# Exploring a minibinder against an Exiguobacterium short-chain dehydrogenase

The target is a short-chain dehydrogenase from Exiguobacterium.

Target sequence: MPYTHEFGMLDSTNRQSSYDTYTPEHFDCVSVDGEWVDEFIEELNEMRTYFHSYDRPGFGLDECGITLIPYESLALFYQVVKAMMYTHESEQLNRLISKITQAQVDKKDMIHFGL

Starting binder: MSESARERVRELLREVERALEEREYRELLLIVMNSLREMLQSGEMSPEEVRELAEIIARKMREHGEPDLAARLIKIVERFLRKYERQR

Predicted complex (target, then binder):
């Protein structure tokens, strides 16, 4: 079983009441090896998020579920990932930073698939 | 640990064995983590008991030739426990 996390963008005009199915292909996701995510995931524990639906607020990423990352939290997400890029060269981290930046410009929330 | 918690653990371990035999590893991790989370949050298990059960399951994963899956489980459990302890 591959160990990756998937990070995509939410379409504000087609929001679901809950996100319960593993469908990263529906959200234009970039894949990030779990070993990279292991390095920064706890730095995100202060980042406000939602687990599966906007009615379930929480913090950080759900490694065994689906996390919604509101637009307001993307600045923190960007800073944490960017900090890793100062000491590591990774095409996957480059793609993730690009995806976060795109979401920031478009004022969109992001979606994360752990398991 | 209560008798109802022991029964839930026995049921979980049977499900783990079934999922390993059928190579349903995503489902396996989800079932394990949802069960551990629920039992910890309900107070049925202590953090130490959750850690011990996770090690038992990780050993079964290694015995089935899945050491990377076992390592992943332990990492997820330890991060979950650190987050839980911080919120107490």

Every structure and binding outcome described here is a computational prediction, not a measurement.

## 1. Does p.Leu29Tyr strengthen the binder's hold on the target?

Result: Yes, it strengthens predicted binding, and this variant becomes the parent.

In binder helix 2, Leu29 rests against target Met1 and Leu115. Tyrosine keeps both and reaches target Cys64, although neighbouring binder Leu30 loses its packing with Cys64 and Leu115. The broad aromatic ring probably spans these hydrophobic loop residues better than leucine does.

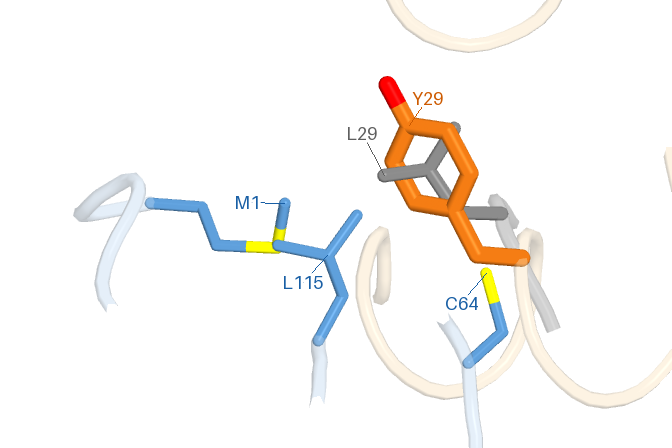
Close-up of p.Leu29Tyr with target Met1, Cys64 and Leu115, showing the old side chain in gray, the new one in orange and target residues in blue. Each close-up shows one of several predicted models, with close polar atoms joined by dashes; the text follows the consensus of the predictions, so the two can differ.

## 2. Does p.Ile76Leu/p.Arg82Asp reduce binding?

Result: Yes, predicted binding drops sharply.

In the parent's helix 4, Ile76 sits against target Glu63 and Cys64, while Arg82 forms a salt bridge with target Glu42. The variant cannot be placed reliably on the target. Aspartate may repel Glu42, and leucine may fit differently, but their effects cannot be separated.

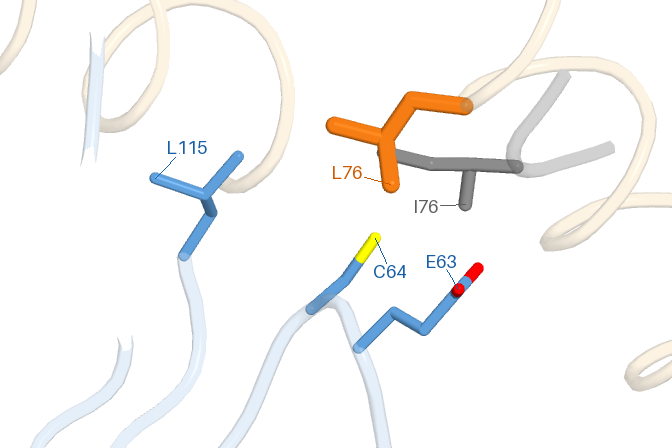
Close-up of p.Ile76Leu with target Glu63, Cys64 and Leu115.

## 3. If we make p.Arg72Asn/p.Ile76Asp, do we lose affinity?

Result: Yes, computed affinity falls steeply, and no dependable binding arrangement emerges.

The parent's Arg72, also in helix 4, lies against target Tyr3 and Leu115. Asparagine has less reach, and aspartate at 76 would replace a hydrophobic contact with a negative charge beside target Glu63. Either could be costly.

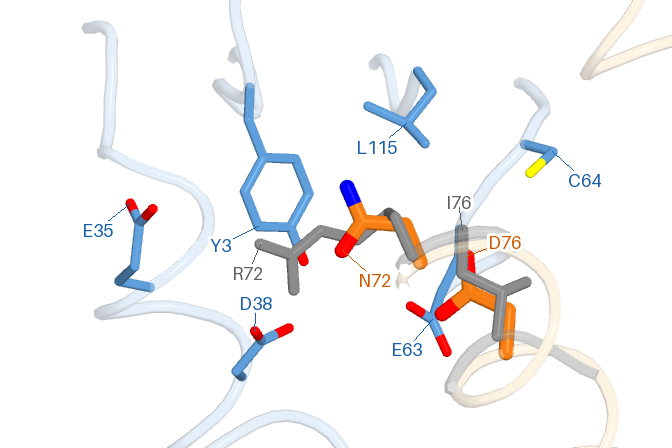
The p.Arg72Asn/p.Ile76Asp variant laid onto the parent's pose, with target Tyr3, Glu35, Asp38, Glu63, Cys64 and Leu115.

## 4. Does p.Tyr29Ile/p.Arg72Tyr tighten the binder's grip?

Result: No, modelled binding gets much weaker.

Tyr72 preserves arginine's contacts with target Tyr3 and Leu115, but Ile29 keeps only Leu115, giving up Met1 and Cys64. Binder Ile76 also loses Cys64. Binder Leu30 picks up that cysteine and binder Lys75 pairs with target Asp38, apparently without compensating. The missing ring at 29 is a plausible cause, though Tyr72 may contribute.

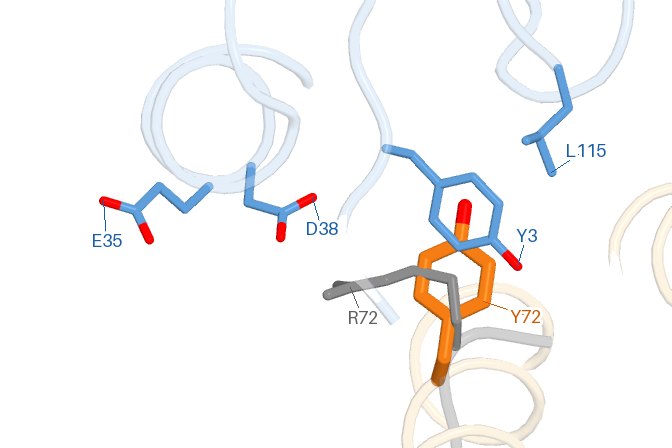
Close-up of p.Arg72Tyr with target Tyr3, Glu35, Asp38 and Leu115.

## 5. Does p.Arg79Met/p.Lys83Gln reduce binding?

Result: Yes, it greatly reduces predicted binding, leaving the binder's position uncertain.

From helix 4, the parent's Arg79 forms salt bridges with target Asp38 and Glu63 and leans against Ile41 and Glu42. Binder Lys83 touches target Asn45 and Phe59, hydrogen-bonding to the latter's backbone. Both replacements are neutral, which probably suits this acidic surface poorly.

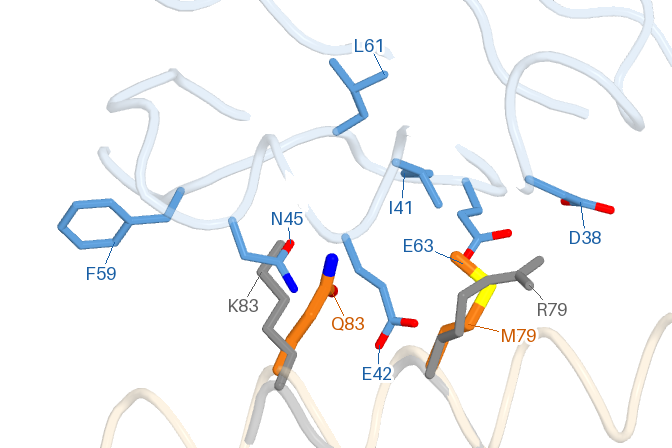
The p.Arg79Met/p.Lys83Gln variant laid onto the parent's pose, with target Asp38, Ile41, Glu42, Asn45, Phe59, Leu61 and Glu63.

## 6. If we make p.Arg72Ala/p.Gln87His, do we lose affinity?

Result: Yes, expected affinity falls a long way.

Ala72 retains target Tyr3 but loses Leu115. At the end of helix 4, His87 settles against target Phe59, which glutamine only grazes. Elsewhere, binder Leu69 gains target Met1 as Tyr29 loses it, and binder Lys83 loses target Asn45. Shortening residue 72 may unsettle the interface, but this pair cannot establish that.

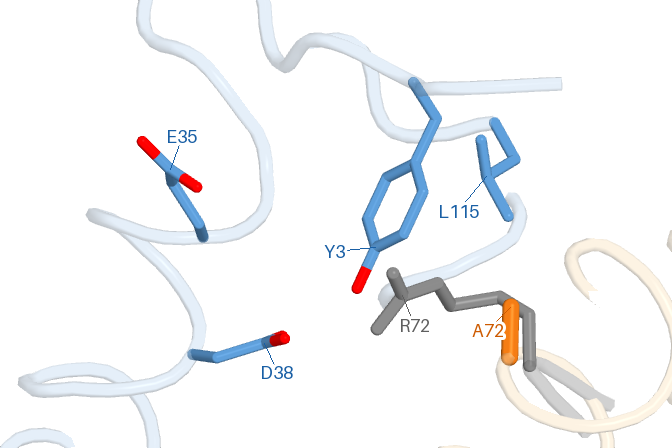
Close-up of p.Arg72Ala with target Tyr3, Glu35, Asp38 and Leu115.

## 7. Does p.Asn34Gln/p.Arg37Asn strengthen the binder's hold?

Result: Yes, computed binding strengthens, and both substitutions join Tyr29 in the parent.

Both sit in binder helix 2. Residue 34 has no lasting target contact before or after, and Asn37 gives up arginine's salt bridge with target Asp62. That bridge is evidently dispensable here, but the contacts do not explain the gain.

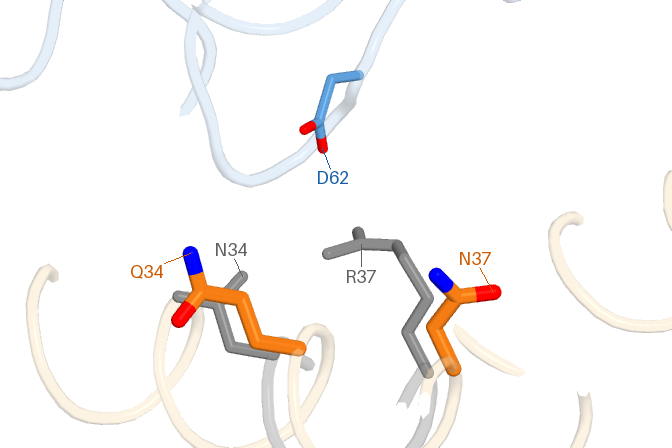
Close-up of p.Asn34Gln/p.Arg37Asn with target Asp62.

## 8. Does p.Arg82Lys reduce binding?

Result: Yes, it reduces predicted binding.

Lysine keeps the salt bridge with Glu42 on the target's helix, so the contacts alone do not account for the decline. Arginine's flat guanidinium group may offer better hydrogen-bond geometry to that carboxylate.

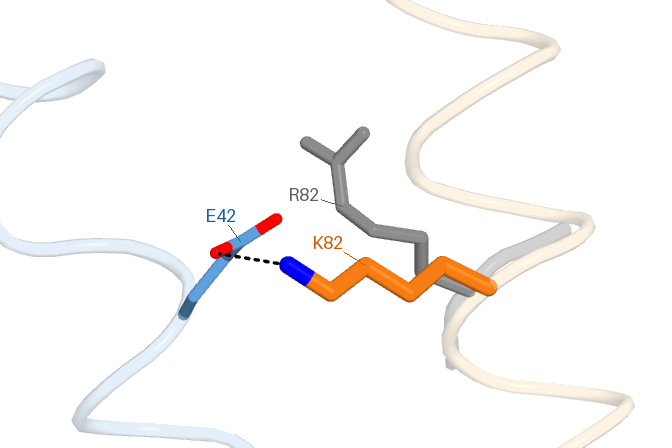
Close-up of p.Arg82Lys with target Glu42.

## 9. If we make p.Glu38Asp, do we lose affinity?

Result: No, modelled affinity is about the same, and the parent stays unchanged.

Binder residue 38, in helix 2, does not consistently reach the target in either form. Shortening it while keeping its charge has little apparent effect.

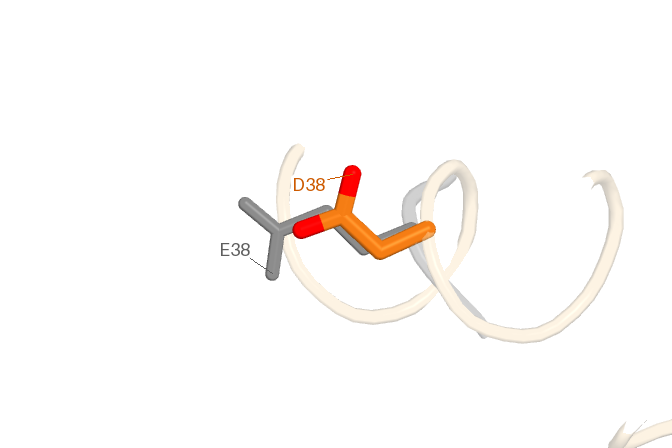
Close-up of binder p.Glu38Asp, with no target residue near enough to draw.

## 10. Does p.Lys83Val tighten the binder's grip?

Result: No, predicted binding gets far weaker, and the complex cannot be modelled with confidence.

The parent's Lys83 lies along target Asn45 and hydrogen-bonds to the backbone of Phe59, a strand residue. Valine is short and has no side-chain donor. Because it is the only substitution, this variant points directly to lysine's importance, probably through its reach and charged tip.

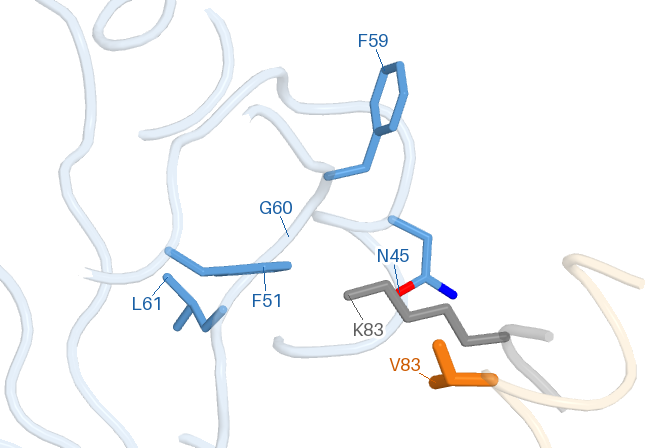
Close-up of p.Lys83Val with target Asn45, Phe51, Phe59, Gly60 and Leu61.

## 11. Does p.Leu30Gln/p.Lys83Asp reduce binding?

Result: Yes, expected binding drops heavily, with no trustworthy placement on the target.

The parent's Leu30 only brushes target Cys64 and Gly65. Aspartate at 83 cannot donate lysine's hydrogen bond to target Phe59 and reverses the charge. That could be enough, although Gln30's share is unknown.

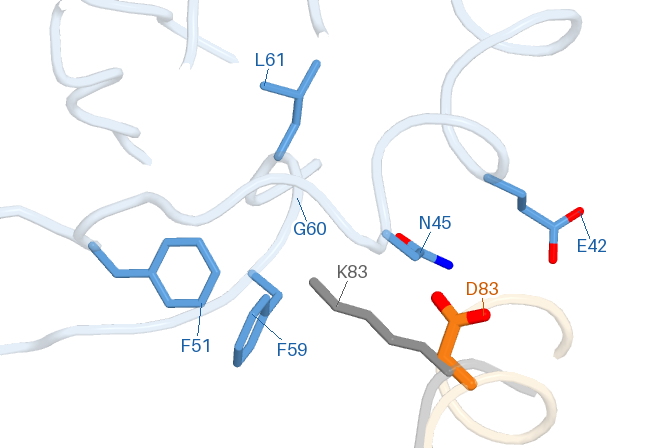
Binder p.Lys83Asp laid onto the parent's pose, with target Glu42, Asn45, Phe51, Phe59, Gly60 and Leu61.

## 12. If we make p.Arg72Glu/p.Ile76Ser, do we lose affinity?

Result: Yes, computed affinity plunges, and the binding arrangement becomes unclear.

Glutamate adds negative charge to an already acidic interface, where binder Arg72 meets target Tyr3 and Leu115. Serine offers little of Ile76's hydrophobic bulk against target Glu63 and Cys64. Both changes may matter.

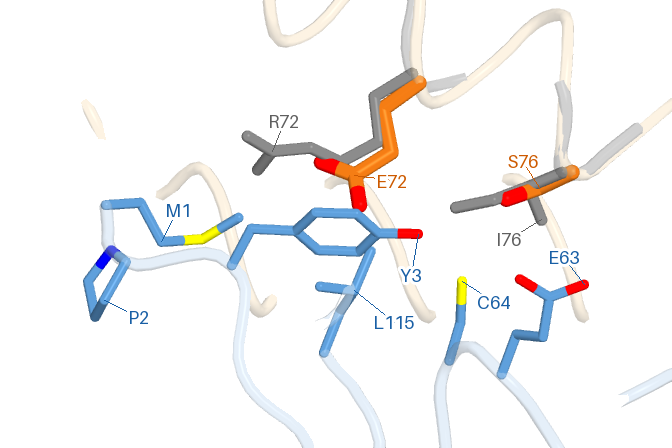
The p.Arg72Glu/p.Ile76Ser variant laid onto the parent's pose, with target Met1, Pro2, Tyr3, Glu63, Cys64 and Leu115.

## 13. Does p.Ile76Trp/p.Lys83Thr strengthen the binder's hold?

Result: No, predicted binding is much weaker, and no convincing complex forms.

Tryptophan may crowd the space beside target Glu63 and Cys64, while threonine is probably too short to reach target Phe59's backbone. Since replacing Lys83 alone can be so damaging, this says little about tryptophan itself.

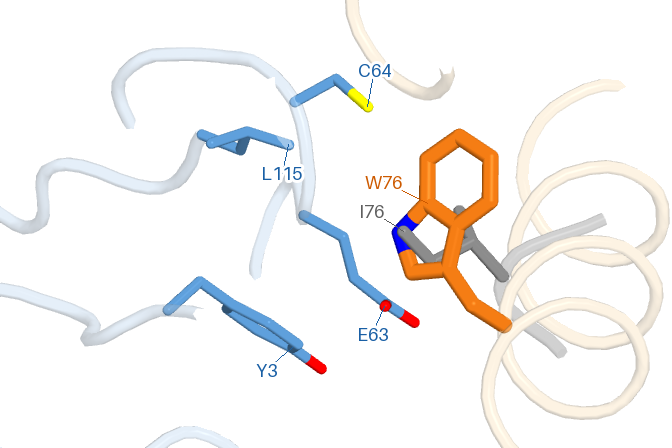
Close-up of p.Ile76Trp with target Tyr3, Glu63, Cys64 and Leu115.

## 14. Does p.Lys83Leu/p.Gln87Leu reduce binding?

Result: Yes, modelled binding declines steeply.

Leu83 loses the hydrogen bond to target Phe59 and only skims Asn45. Leu87 gives up even glutamine's faint contact with those residues. Hydrophobic side chains seem a poor match for the polar groups here.

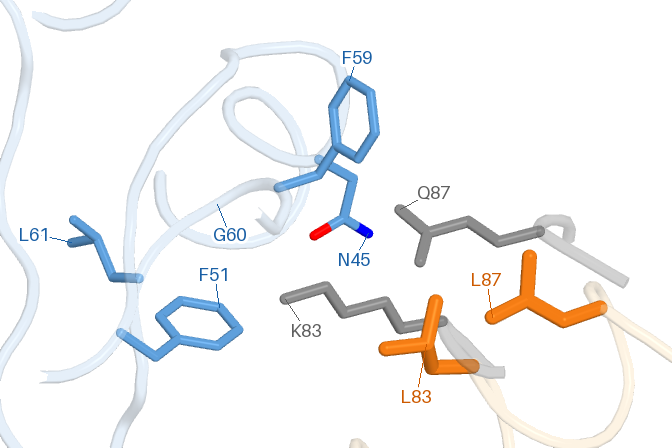
Close-up of p.Lys83Leu/p.Gln87Leu with target Asn45, Phe51, Phe59, Gly60 and Leu61.

## 15. If we make p.Tyr25Phe/p.Tyr29Glu, do we lose affinity?

Result: Yes, predicted affinity falls sharply, and the binder has no well-defined position.

In the parent's helix 2, Tyr25 touches target Met1, and Tyr29 covers Met1, Cys64 and Leu115. Phenylalanine removes only a hydroxyl, whereas glutamate swaps a ring for a charge at a hydrophobic patch. Glu29 is the likelier cause, though it is not tested alone.

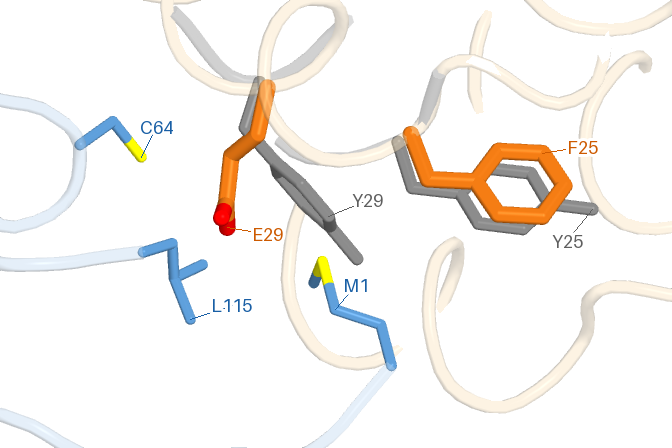
The p.Tyr25Phe/p.Tyr29Glu variant laid onto the parent's pose, with target Met1, Cys64 and Leu115.

## 16. Does p.Arg72Gln/p.Arg79Leu tighten the binder's grip?

Result: No, computed binding gets far weaker, without a reliable docked structure.

Leucine cannot make Arg79's salt bridges to target Asp38 and Glu63, and glutamine shortens the side chain facing target Tyr3 and Leu115. Losing both positive charges probably weakens attraction to the acidic surface.

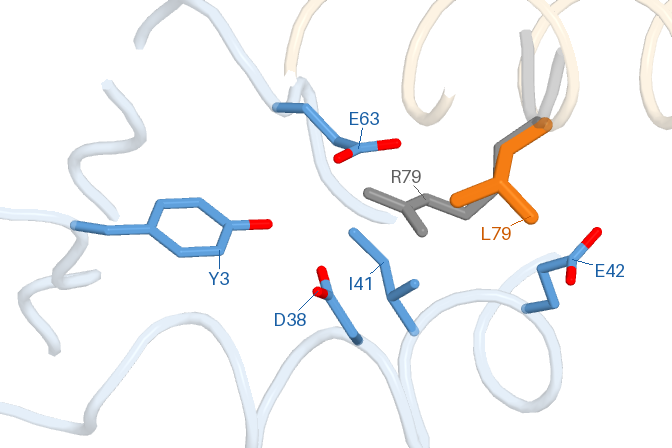
Binder p.Arg79Leu laid onto the parent's pose, with target Tyr3, Asp38, Ile41, Glu42 and Glu63.

## 17. Does p.Glu38Asp/p.Gln87His reduce binding?

Result: No, it increases predicted binding, and the parent takes on both substitutions.

Binder Asp38 still has no persistent target contact. His87 turns glutamine's glancing contacts into a hydrogen bond to target Asn45's backbone and packing against Phe59. Nearby, binder Lys83 adds a hydrogen bond to target Leu61's backbone, and binder Arg86 gains packing and a salt bridge with target Glu46.

Since p.Glu38Asp alone changes little on the same parent, histidine probably drives the gain, its ring offering both a flat face and hydrogen bonding. That also casts suspicion on Ala72 in variant 6.

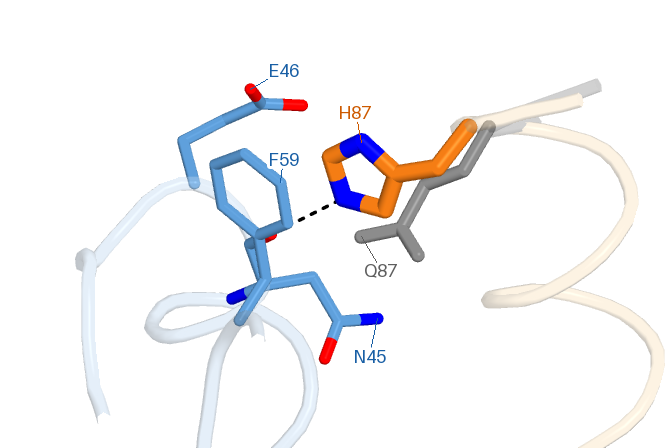
Close-up of p.Gln87His with target Asn45, Glu46 and Phe59.

## 18. If we make p.Tyr29Asn, do we lose affinity?

Result: Yes, expected affinity falls dramatically.

Asparagine loses target Met1 and Leu115 and scarcely reaches Cys64. Binder Arg79 gains contact with target Ile41, but this does not compensate. A small polar side chain apparently cannot cover the patch as tyrosine does.

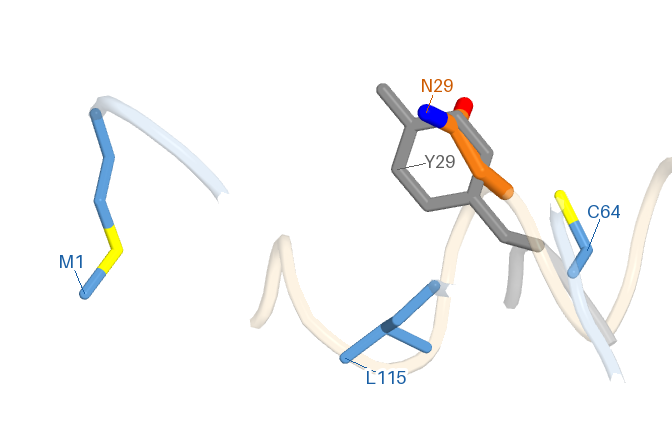
Close-up of p.Tyr29Asn with target Met1, Cys64 and Leu115.

## 19. Does p.Glu27Asp/p.Tyr29Asn strengthen the binder's hold?

Result: No, predicted binding is far weaker than the parent's.

Binder residue 27, in helix 2, has no stable target contact either way. Asn29 keeps target Cys64 but loses Met1 and Leu115, and binder Arg26 also loses Leu115. Binder Leu30, Lys75 and Arg79 gain contacts with target Cys64, Asp38 and Ile41, respectively. Still, Asp27 does not rescue the loss seen with Asn29 alone.

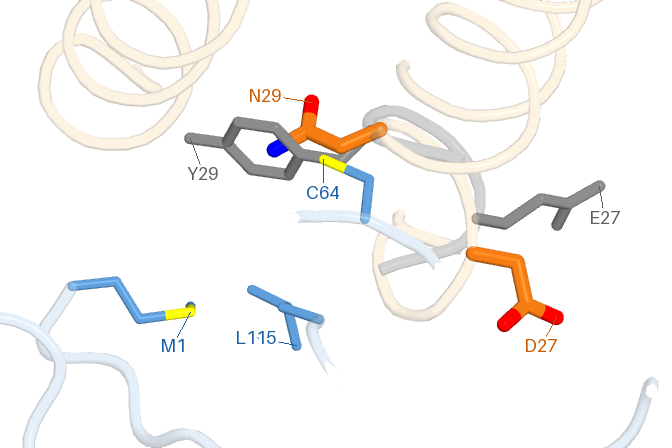
Close-up of p.Glu27Asp/p.Tyr29Asn with target Met1, Cys64 and Leu115.

## What this target wants from a binder

The best design is variant 17, carrying p.Leu29Tyr/p.Asn34Gln/p.Arg37Asn/p.Glu38Asp/p.Gln87His. It is predicted to bind far better than the starting binder, with a confidently modelled interface.

Final binder: MSESARERVRELLREVERALEEREYRELYLIVMQSLNDMLQSGEMSPEEVRELAEIIARKMREHGEPDLAARLIKIVERFLRKYERHR

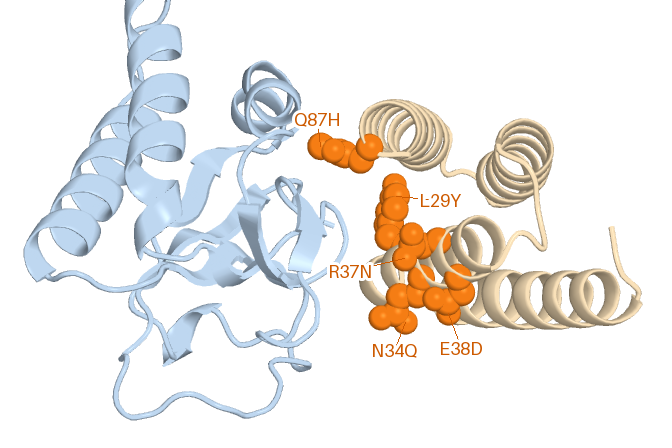
The final complex, with the target in pale blue, the binder in pale orange and side chains that differ from the start as orange spheres.

On binder helix 2, the predictions favor a broad aromatic side chain at 29, where tyrosine covers target Met1, Cys64 and Leu115. Binder Tyr25, Arg26 and Met33 surround it, meeting the same patch and target Tyr22. Binder positions 34, 37 and 38 need no direct target contact.

On helix 4, they favor long, positive side chains: Arg79 for target Asp38 and Glu63, Arg82 for Glu42, Arg86 for Glu46, and Lys83 for the backbone of Phe59 and Leu61. Histidine suits position 87, beside target Asn45 and Phe59. Binder Arg72, against target Tyr3, and Ile76, against Glu63 and Cys64, also look worth keeping, though the evidence for these and Arg79 comes only from paired substitutions.

The predictions argue against small polar or charged residues at 29, replacing Lys83, and removing or reversing helix 4's positive charges at the interface. Even keeping the charge may not suffice: at 82, they favor arginine over lysine.